Tuning a minibinder against a Fur family regulator

A tyrosine near the start of the target's chain marks this binding site, sharing a helical surface with a leucine, a phenylalanine and a methionine. Charged residues and a polar loop border this oily patch. The target is a Fur family transcriptional regulator from Sulfurimonas sp., and the design is a 90-residue helical minibinder.

Target sequence: MPLESTERYIDLFCSMLKSDKLKCTPIRQDILRAFFKSGHLSIEEILNQVKASKQSVYSTLKLLLSYKIITKQTSNKNIFYELTRGNDHYHLICSRCCEHVEFSDSELIELIDSLAIKKNFKTNKLDIALYGLCEKCDIDN

Starting binder sequence: QLSLKELIKKISDKLFKELKEKIRKGEISEDELVDILIDFASSVVAIHKKSKESGDGSMSDKDFRRLQRKLFREFIQLYQLIQRYERKRQ

A model of the two together, with the target as the first chain:
């Protein structure tokens, strides 16, 4: 993970907040840095990585959600937040370690869109999760 | 006739499409990607500032803030895309 690139994105984030007359506090920056590091985080993971009150974390998550920089996801009744990936992403979720593997395939997306069109359905979001065991956790092949 | 906001959106959409293709083909590094994105973001800020100074009203502060948020969301998506393809290369 390139630290220099992350800081350049943080600088852009702060510029955006300034335009909305909001303060780019260290807590807001640190939470966004955590998302760049991990890609997805639960509330408890954020609290473990960032020195901030629960109230500050919830407030920052609300801000990031309003900017649509992150999305809220539910997996097996567990809530996590992740950097927005656009409309066409697939999650491979390990049931044992709960690690997420991301996959995107343009041909599959086109196929799914064509099927929706056949049903006169206008798709604005595609969210697919596959649950199983990652290579590390699949020791009982 | 396209407004300044509409023109910037059209250019950004074309740019993002081309960057996605380069990422998928491994033809661009993360450093190169970030340089292009920062340069584009800086250009948009400069264009907005020039529009305000001339007083022609071609891009309102509200329109600029909406564009800035849209661009940042697209930058996040490109970051995630290149991170995925960089891992595959290793």
């Amino acid at each position: 993970m390139p630290l220099e690139s992350t800081e350049r994105y943080i600088d852009l984030f702060c510029s955006m907040l300034k335009s909305d007359k909001l303060k780019c506090t260290p807590i807001r920056q640190d939470i966004l840095r955590a998302f760049f590091k991990s890609g997805h985080l639960s509330i408890e993971e954020i609290l473990n990585q960032v020195k901030a009150s629960k109230q500050s974390v919830y407030s920052t998550l609300k801000l990031l959600l309003s900017y649509k920089i992150i999305t809220k996801q539910t997996s097996n009744k567990n809530i996590f937040y992740e950097l927005t990936r656009g409309n066409d992403h697939y999650h491979l979720i390990c049931s044992r370690c709960c690690e997420h593997v991301e996959f995107s395939d343009s041909e599959l997306i086109e196929l799914i869109d064509s099927l929706a069109i056949k049903k006169n359905f206008k798709t604005n979001k595609l969210d697919i999760a596959l649950y199983g065991l990652c290579e590390k956790c699949d020791i009982d092949n | 006739q396209l407004s300044l906001k509409e023109l910037i959106k059209k250019i950004s959409d074309k740019l993002f499409k081309e960057l996605k293709e380069k990422i998928r083909k491994g033809e661009i590094s993360e450093d190169e990607l970030v340089d292009i994105l920062i340069d584009f973001a800086s250009s948009v800020v400069a264009i907005h500032k020039k529009s305000k100074e001339s007083g022609d009203g071609s891009m309102s502060d509200k329109d600029f803030r909406r564009l800035q948020r849209k661009l940042f969301r697209e930058f996040i998506q490109l970051y995630q895309l290149i991170q995925r393809y960089e891992r595959k290369r290793q």

None of these binders was made or tested; all structures and binding effects are predictions.

In the starting model, the binder's second helix lay against target R8, Y9 and L12, while its third helix ran from target D20 across the oily patch to the loop around target R85. Each trial made substitutions in the best design so far, called the parent.

Trial 1. R65G with Q68M seemed to diminish predicted affinity. Both sit on the binder's third helix. R65 had formed a salt bridge with target D20, which glycine could hardly reach. Q68 had hydrogen-bonded to target S15 and S19, whereas methionine only rested against them and M16. The lost polar contacts or glycine's tendency to loosen helices could have contributed, and the parent was kept.

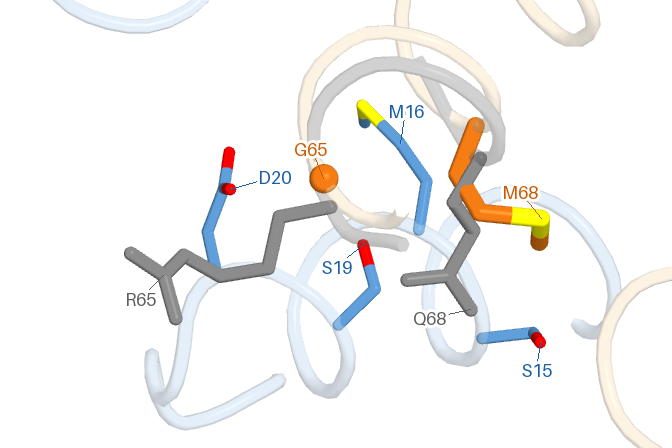
Q68M and R65G near target S15, M16, S19 and D20, with old side chains gray, new ones orange and target residues blue. In every panel, a dashed line is a polar contact in that particular model; the text counts only contacts that most of the models share.

Trial 2. As a variant of the parent, Q68M with R84D was predicted to be a much weaker binder. Methionine again gave up the hydrogen bonds to the target serines, this time only grazing the surface. Binder position 84 made little contact before or after, but binder Y79 lost its hydrogen bond to the backbone of target F36. The damage could not be assigned to either substitution alone.

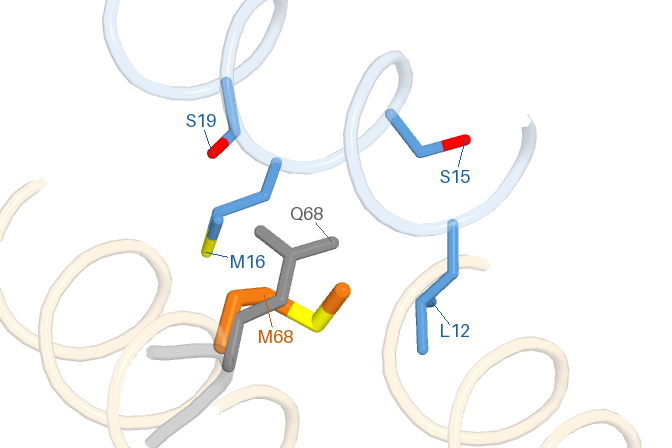
Q68M beside target L12, S15, M16 and S19.

Trial 3. Following I38L and R69K, the modelled complex showed essentially unchanged binding. On the binder's second helix, leucine met target R8 and L12 as isoleucine had. On the third, lysine preserved the salt bridge to target D20 and the packing against M16 and Y67. Similar chemistry apparently did similar work, and the parent stayed.

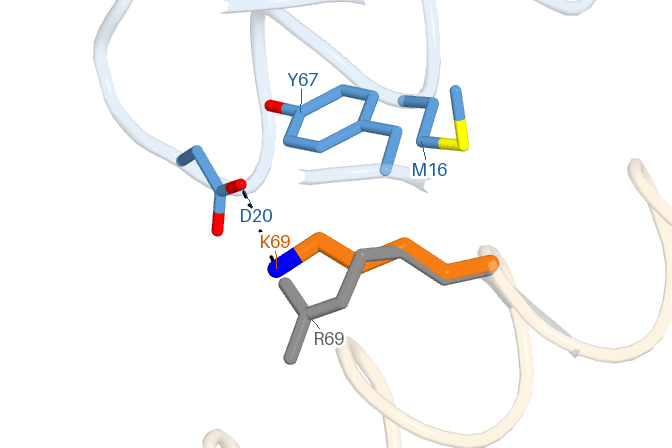
R69K near target M16, D20 and Y67, with the old binder laid onto the new pose.

Trial 4. For F64M with R69M, the computed consequence was far worse binding. Binder F64 had only brushed target S19, while R69 had lain against target M16 and Y67 and paired with D20. Unlike lysine, methionine cannot supply the charge for that pairing, which may have mattered. The variant could not be placed reliably on the target, however, so its contacts remained unknown.

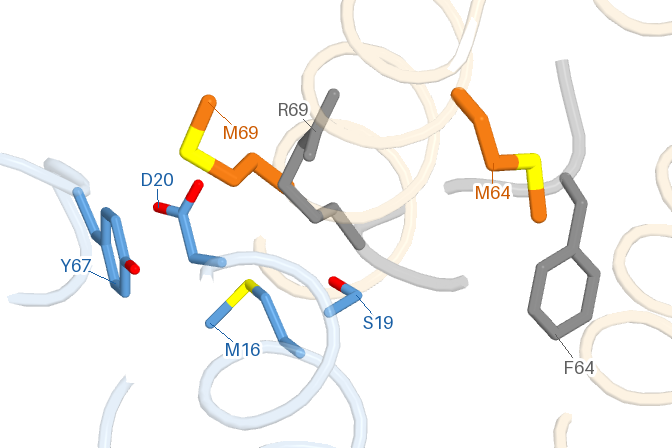
R69M and F64M with target M16, S19, D20 and Y67.

Trial 5. Should E30D and Q80R be adopted, the prediction ran, the target would be held more tightly. The shorter D30, on the binder's second helix, largely withdrew from target P2 and S5. R80 kept glutamine's packing against target L83 and R85 and added hydrogen bonds to the backbone of target G39 and L83. Binder I76 and Y79 also gained packing. Arginine's reach plausibly outweighed its closeness to the positive target R85, though it was not tried alone. This design became the parent.

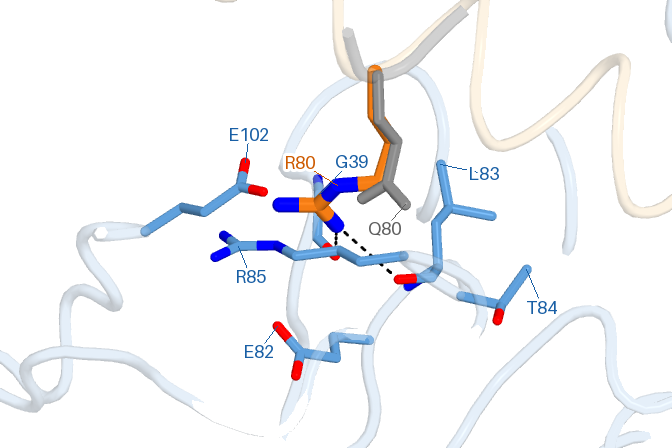
Q80R among target G39, E82, L83, T84, R85 and E102.

Trial 6. A41L with R80N appeared to diminish modelled affinity sharply. Leucine on the second helix made fuller contact with target L12. Asparagine hydrogen-bonded to the backbone of target L83 and T84, but lacked arginine's packing and its bond to target G39. Binder L37 and Q68 lost contacts too. A side chain too short at 80, crowding at 41, or both could explain the drop.

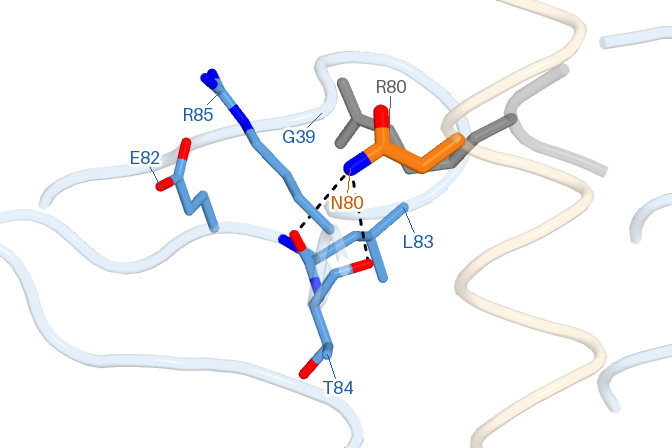
R80N beside target G39, E82, L83, T84 and R85.

Trial 7. The variant carrying I76T and Q77A was predicted to bind about as well as the parent. Threonine left target F36 and L83 and hydrogen-bonded to target Y9, while alanine still touched target T84 and R85 but not G86. The binder shifted, gaining a salt bridge from its D31 to target R8 and losing some packing elsewhere. New polar contacts may have offset the losses. Neither substitution was kept.

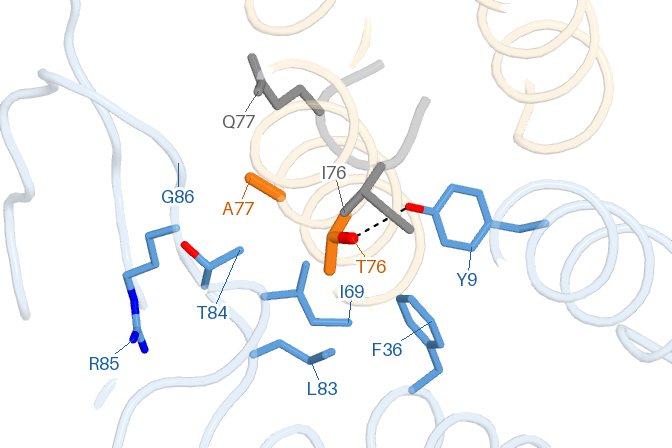
I76T and Q77A with target Y9, F36, I69 and L83 through G86.

Trial 8. After D30S and R84K, the complex showed much the same computed binding. Binder D30 had only skimmed target S5, and R84 had formed a salt bridge with target E102. Neither replacement made a lasting contact, suggesting that this outlying bridge contributed little, as is common for charges exposed to water.

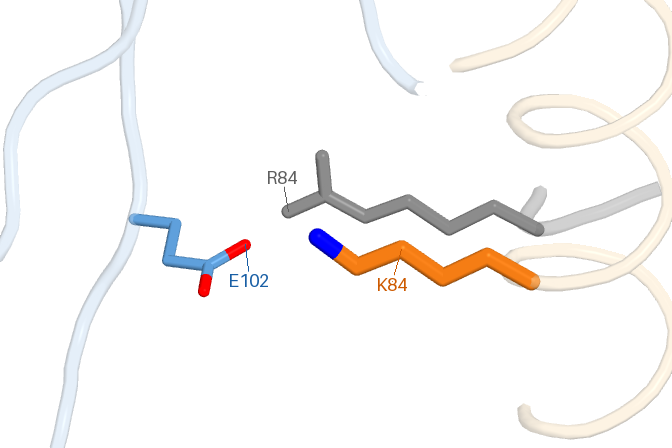
R84K near target E102.

Trial 9. With L33V and F72L, predicted binding worsened greatly. Binder position 33 hardly met target Y9 in either form. F72, however, had nestled among target L12, F13, M16 and I69, and the smaller leucine lost L12 and I69 while picking up target Y67. Binder Y79 also lost its backbone hydrogen bond to target F36. The likeliest reading is that leucine could not fill the space occupied by the aromatic ring.

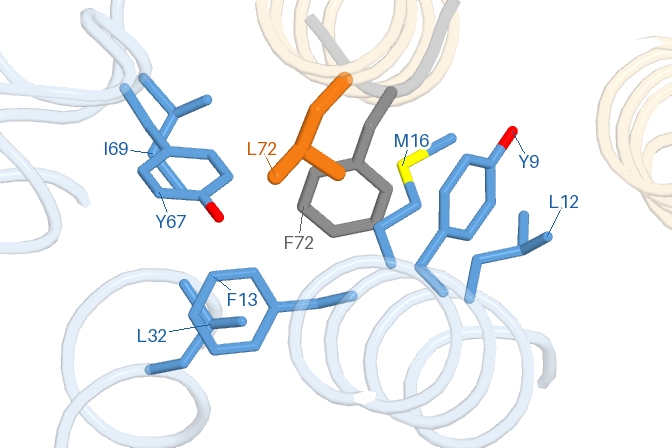
F72L among target Y9, L12, F13, M16, Y67 and I69.

Trial 10. With R73V and Q77K adopted, the target was expected to be held more tightly. Both third-helix positions kept their partners: valine lay against target K68, and lysine against target T84, R85 and G86. Binder R84 gained packing with target E102, while binder Q68 and I76 lost some contacts. These changes did not clearly explain the gain, although removing a positive charge beside target K68 may have helped. Both substitutions passed into the new parent.

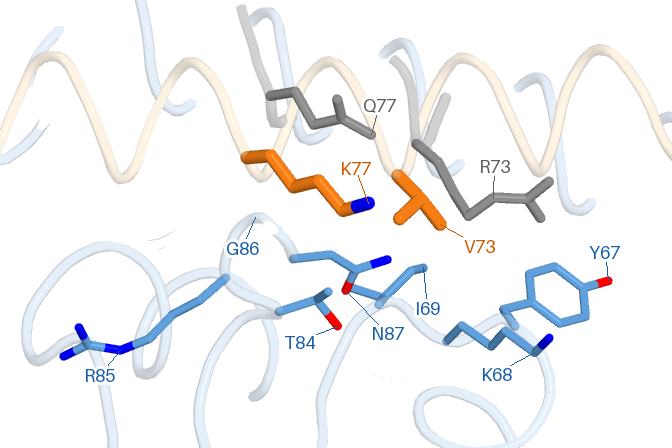
Q77K and R73V near target K68, T84, R85 and G86.

Trial 11. V34I with A41N seemed to leave predicted affinity intact. Isoleucine retained target R8 and Y9 but let go of S5, and asparagine reached target L12 more fully than alanine had. This face of the second helix apparently accepted slightly larger side chains without benefiting, so the parent stood.

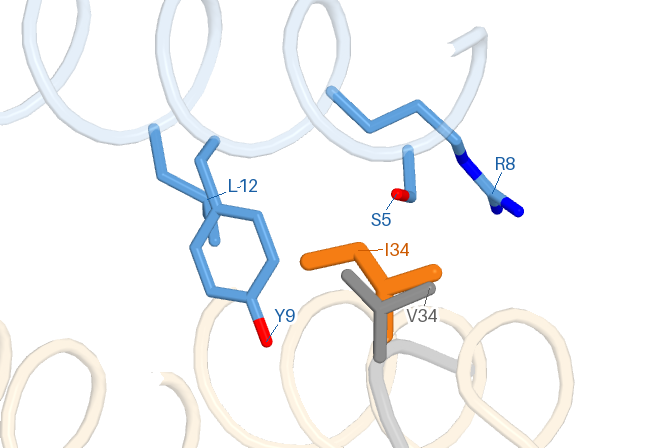
V34I beside target S5, R8, Y9 and L12.

Trial 12. As a variant of the parent, V73Q with Y79I was a far weaker binder in the model. Glutamine added a hydrogen bond to the backbone of target Y67. Isoleucine still touched target Y9 and F36, but lost target L83 and, having no hydroxyl, the bond to the F36 backbone. New hydrogen bonds from binder D30 and Q68 did not compensate, which points to the missing tyrosine without proving it responsible.

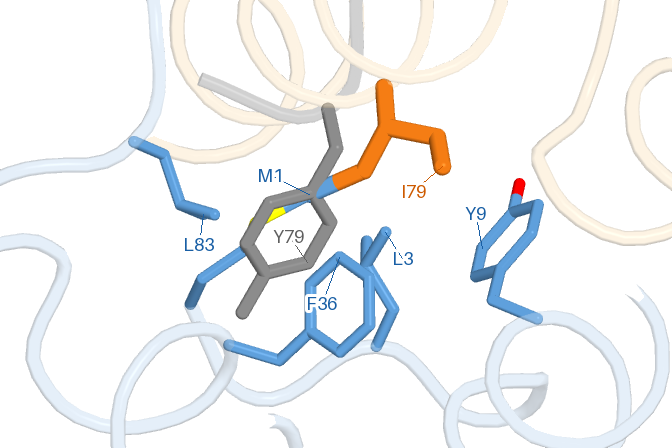
Y79I near target Y9, F36 and L83.

Trial 13. Following D30H and Q68N, predicted binding was about unchanged. Histidine settled against target M1 and Y9 and hydrogen-bonded to the latter. Asparagine touched target M16 and bonded to S19, where the parent's glutamine made only glancing contact. Polar groups give up bonds to water when they bind, which may be why these additions brought no advantage. The parent was retained.

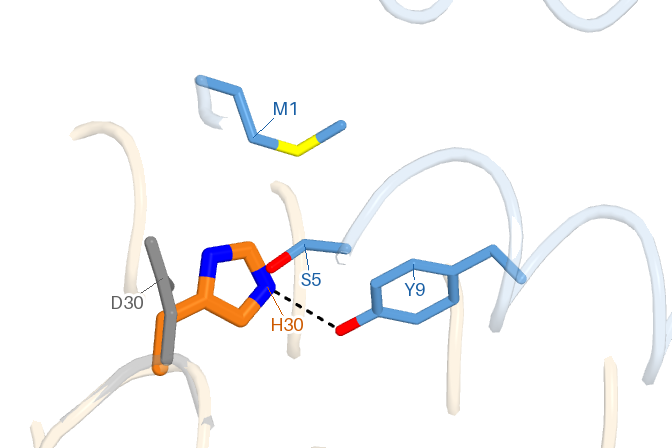
D30H near target M1, S5 and Y9, with the old binder laid onto the new pose.

Trial 14. The pairing of Q68M and F75Y made computed binding much worse. Binder F75 had rested on target L12, an oily setting where an added hydroxyl could be costly to bury. Yet Q68M had already appeared in two weakened designs and was also suspect. No trustworthy arrangement of the complex emerged to distinguish these explanations.

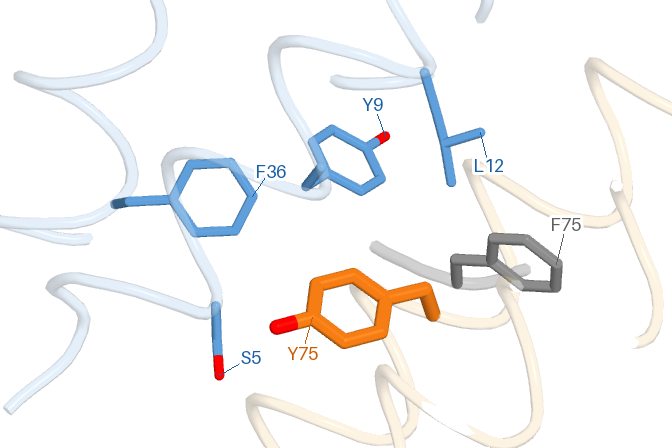
F75Y with target S5, Y9, L12 and F36.

Trial 15. Were K77E and L81F adopted, the target was predicted to be held more weakly. Glutamate stayed against target R85 and G86 but lost T84, and formed no salt bridge with that arginine despite its opposite charge. Binder position 81 had no consistent partner either way. The charge reversal may have been unfavorable, but with binder Q68 and I76 regaining contacts, the cause was unclear.

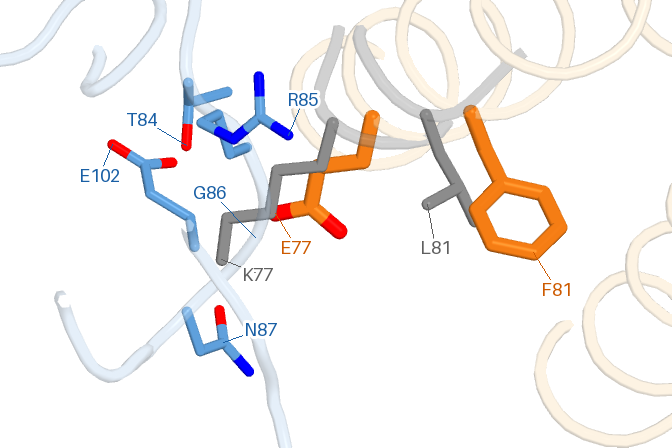
K77E and L81F near target T84, R85, G86, N87 and E102.

Trial 16. F75V with L81H seemed to cut modelled affinity severely. Valine touched target Y9 in place of L12, and the binder shifted, with its Q68 bonding to target S15 and S19. Position 81 again stayed off the target. Loss of the large ring over target L12 is the more direct explanation, although an effect of histidine on the binder's own fold could not be excluded.

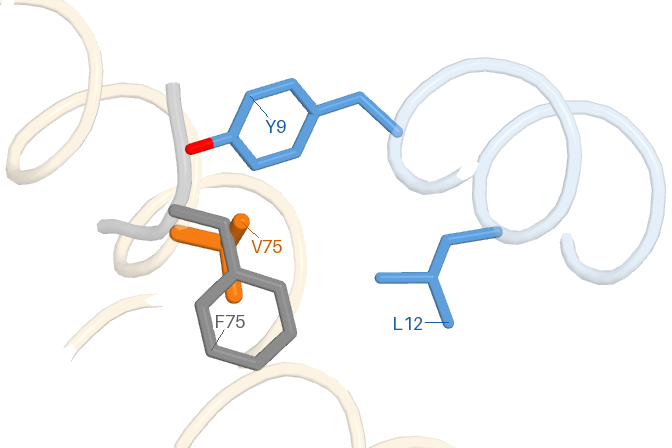
F75V beside target Y9 and L12.

Trial 17. Compared with the parent, the F72M and I76L variant was a weaker predicted binder. Methionine kept target L12 and F13 but traded M16 and I69 for Y9. Leucine kept target F36 and L83 and added Y9 and I69. The binder moved, separating its F75 from target L12 and its K77 from target R85. As in trial 9, a nonaromatic residue at 72 appeared to fit the patch less well, though the change at 76 may have contributed.

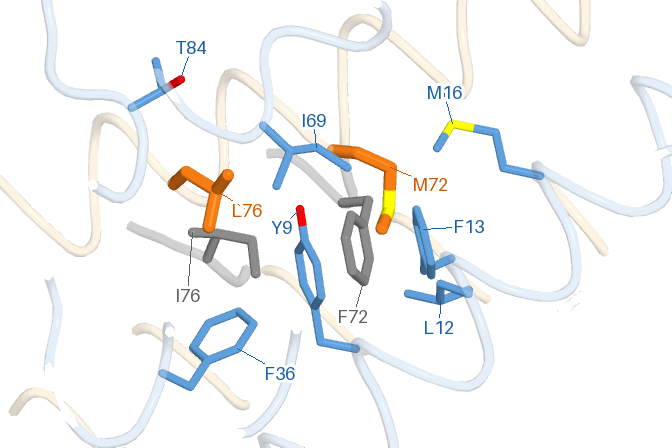
F72M and I76L among target Y9, L12, F13, M16, F36 and I69.

Trial 18. Following R65S and Y85F, the complex showed roughly unchanged predicted binding. Serine replaced the salt bridge to target D20 with a hydrogen bond, and binder Q68 regained its bond to target S19. Binder position 85 lost only a faint contact with target F103. A charge at 65 thus looked dispensable, at least while a polar contact remained. Neither substitution was carried forward.

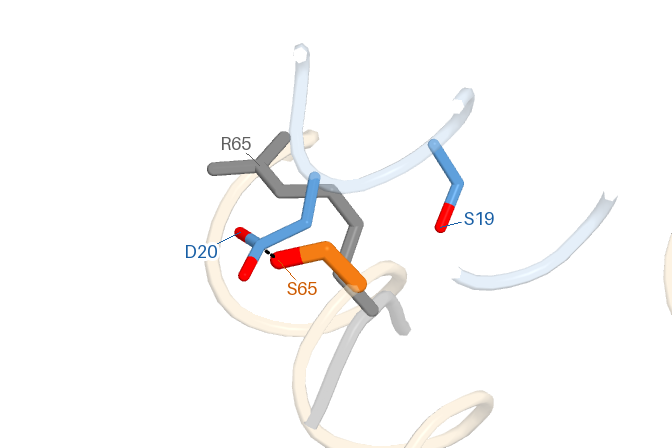
R65S beside target S19 and D20.

The best design overall came from trial 10 and carried E30D, R73V, Q77K and Q80R. It was predicted to bind better than the start, and its interface was modelled with confidence.

Final binder sequence: QLSLKELIKKISDKLFKELKEKIRKGEISDDELVDILIDFASSVVAIHKKSKESGDGSMSDKDFRRLQRKLFVEFIKLYRLIQRYERKRQ

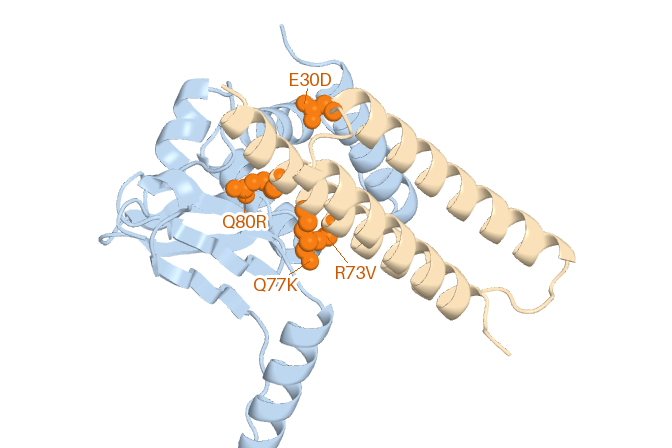
The whole final complex, with the target pale blue, the binder pale orange and side chains that differ from the start as orange spheres.

For this target, the predictions favor an aromatic core on the binder's third helix: F72 among target L12, F13, M16 and I69, F75 over target L12, and Y79 bonded to the backbone of target F36. Binder V34, I38 and I76 add hydrophobic packing with more room for variation. Around that core, they favor a positive side chain at binder 69, arginine or lysine, facing target D20, and a long hydrogen-bond donor at 80. In the final model, binder R80 bonded to the backbone of target L83 and formed a salt bridge with target E82. Valine at binder 73 and lysine at 77 were favored together, while positions 30, 65 and 84 each tolerated some change.

Because substitutions came in pairs, the warnings are inferences. The predictions argue against replacing the binder's core aromatics, removing the charge at 69, shortening R80, putting methionine at 68 or glycine at 65, and placing acidic residues at 77 or 84.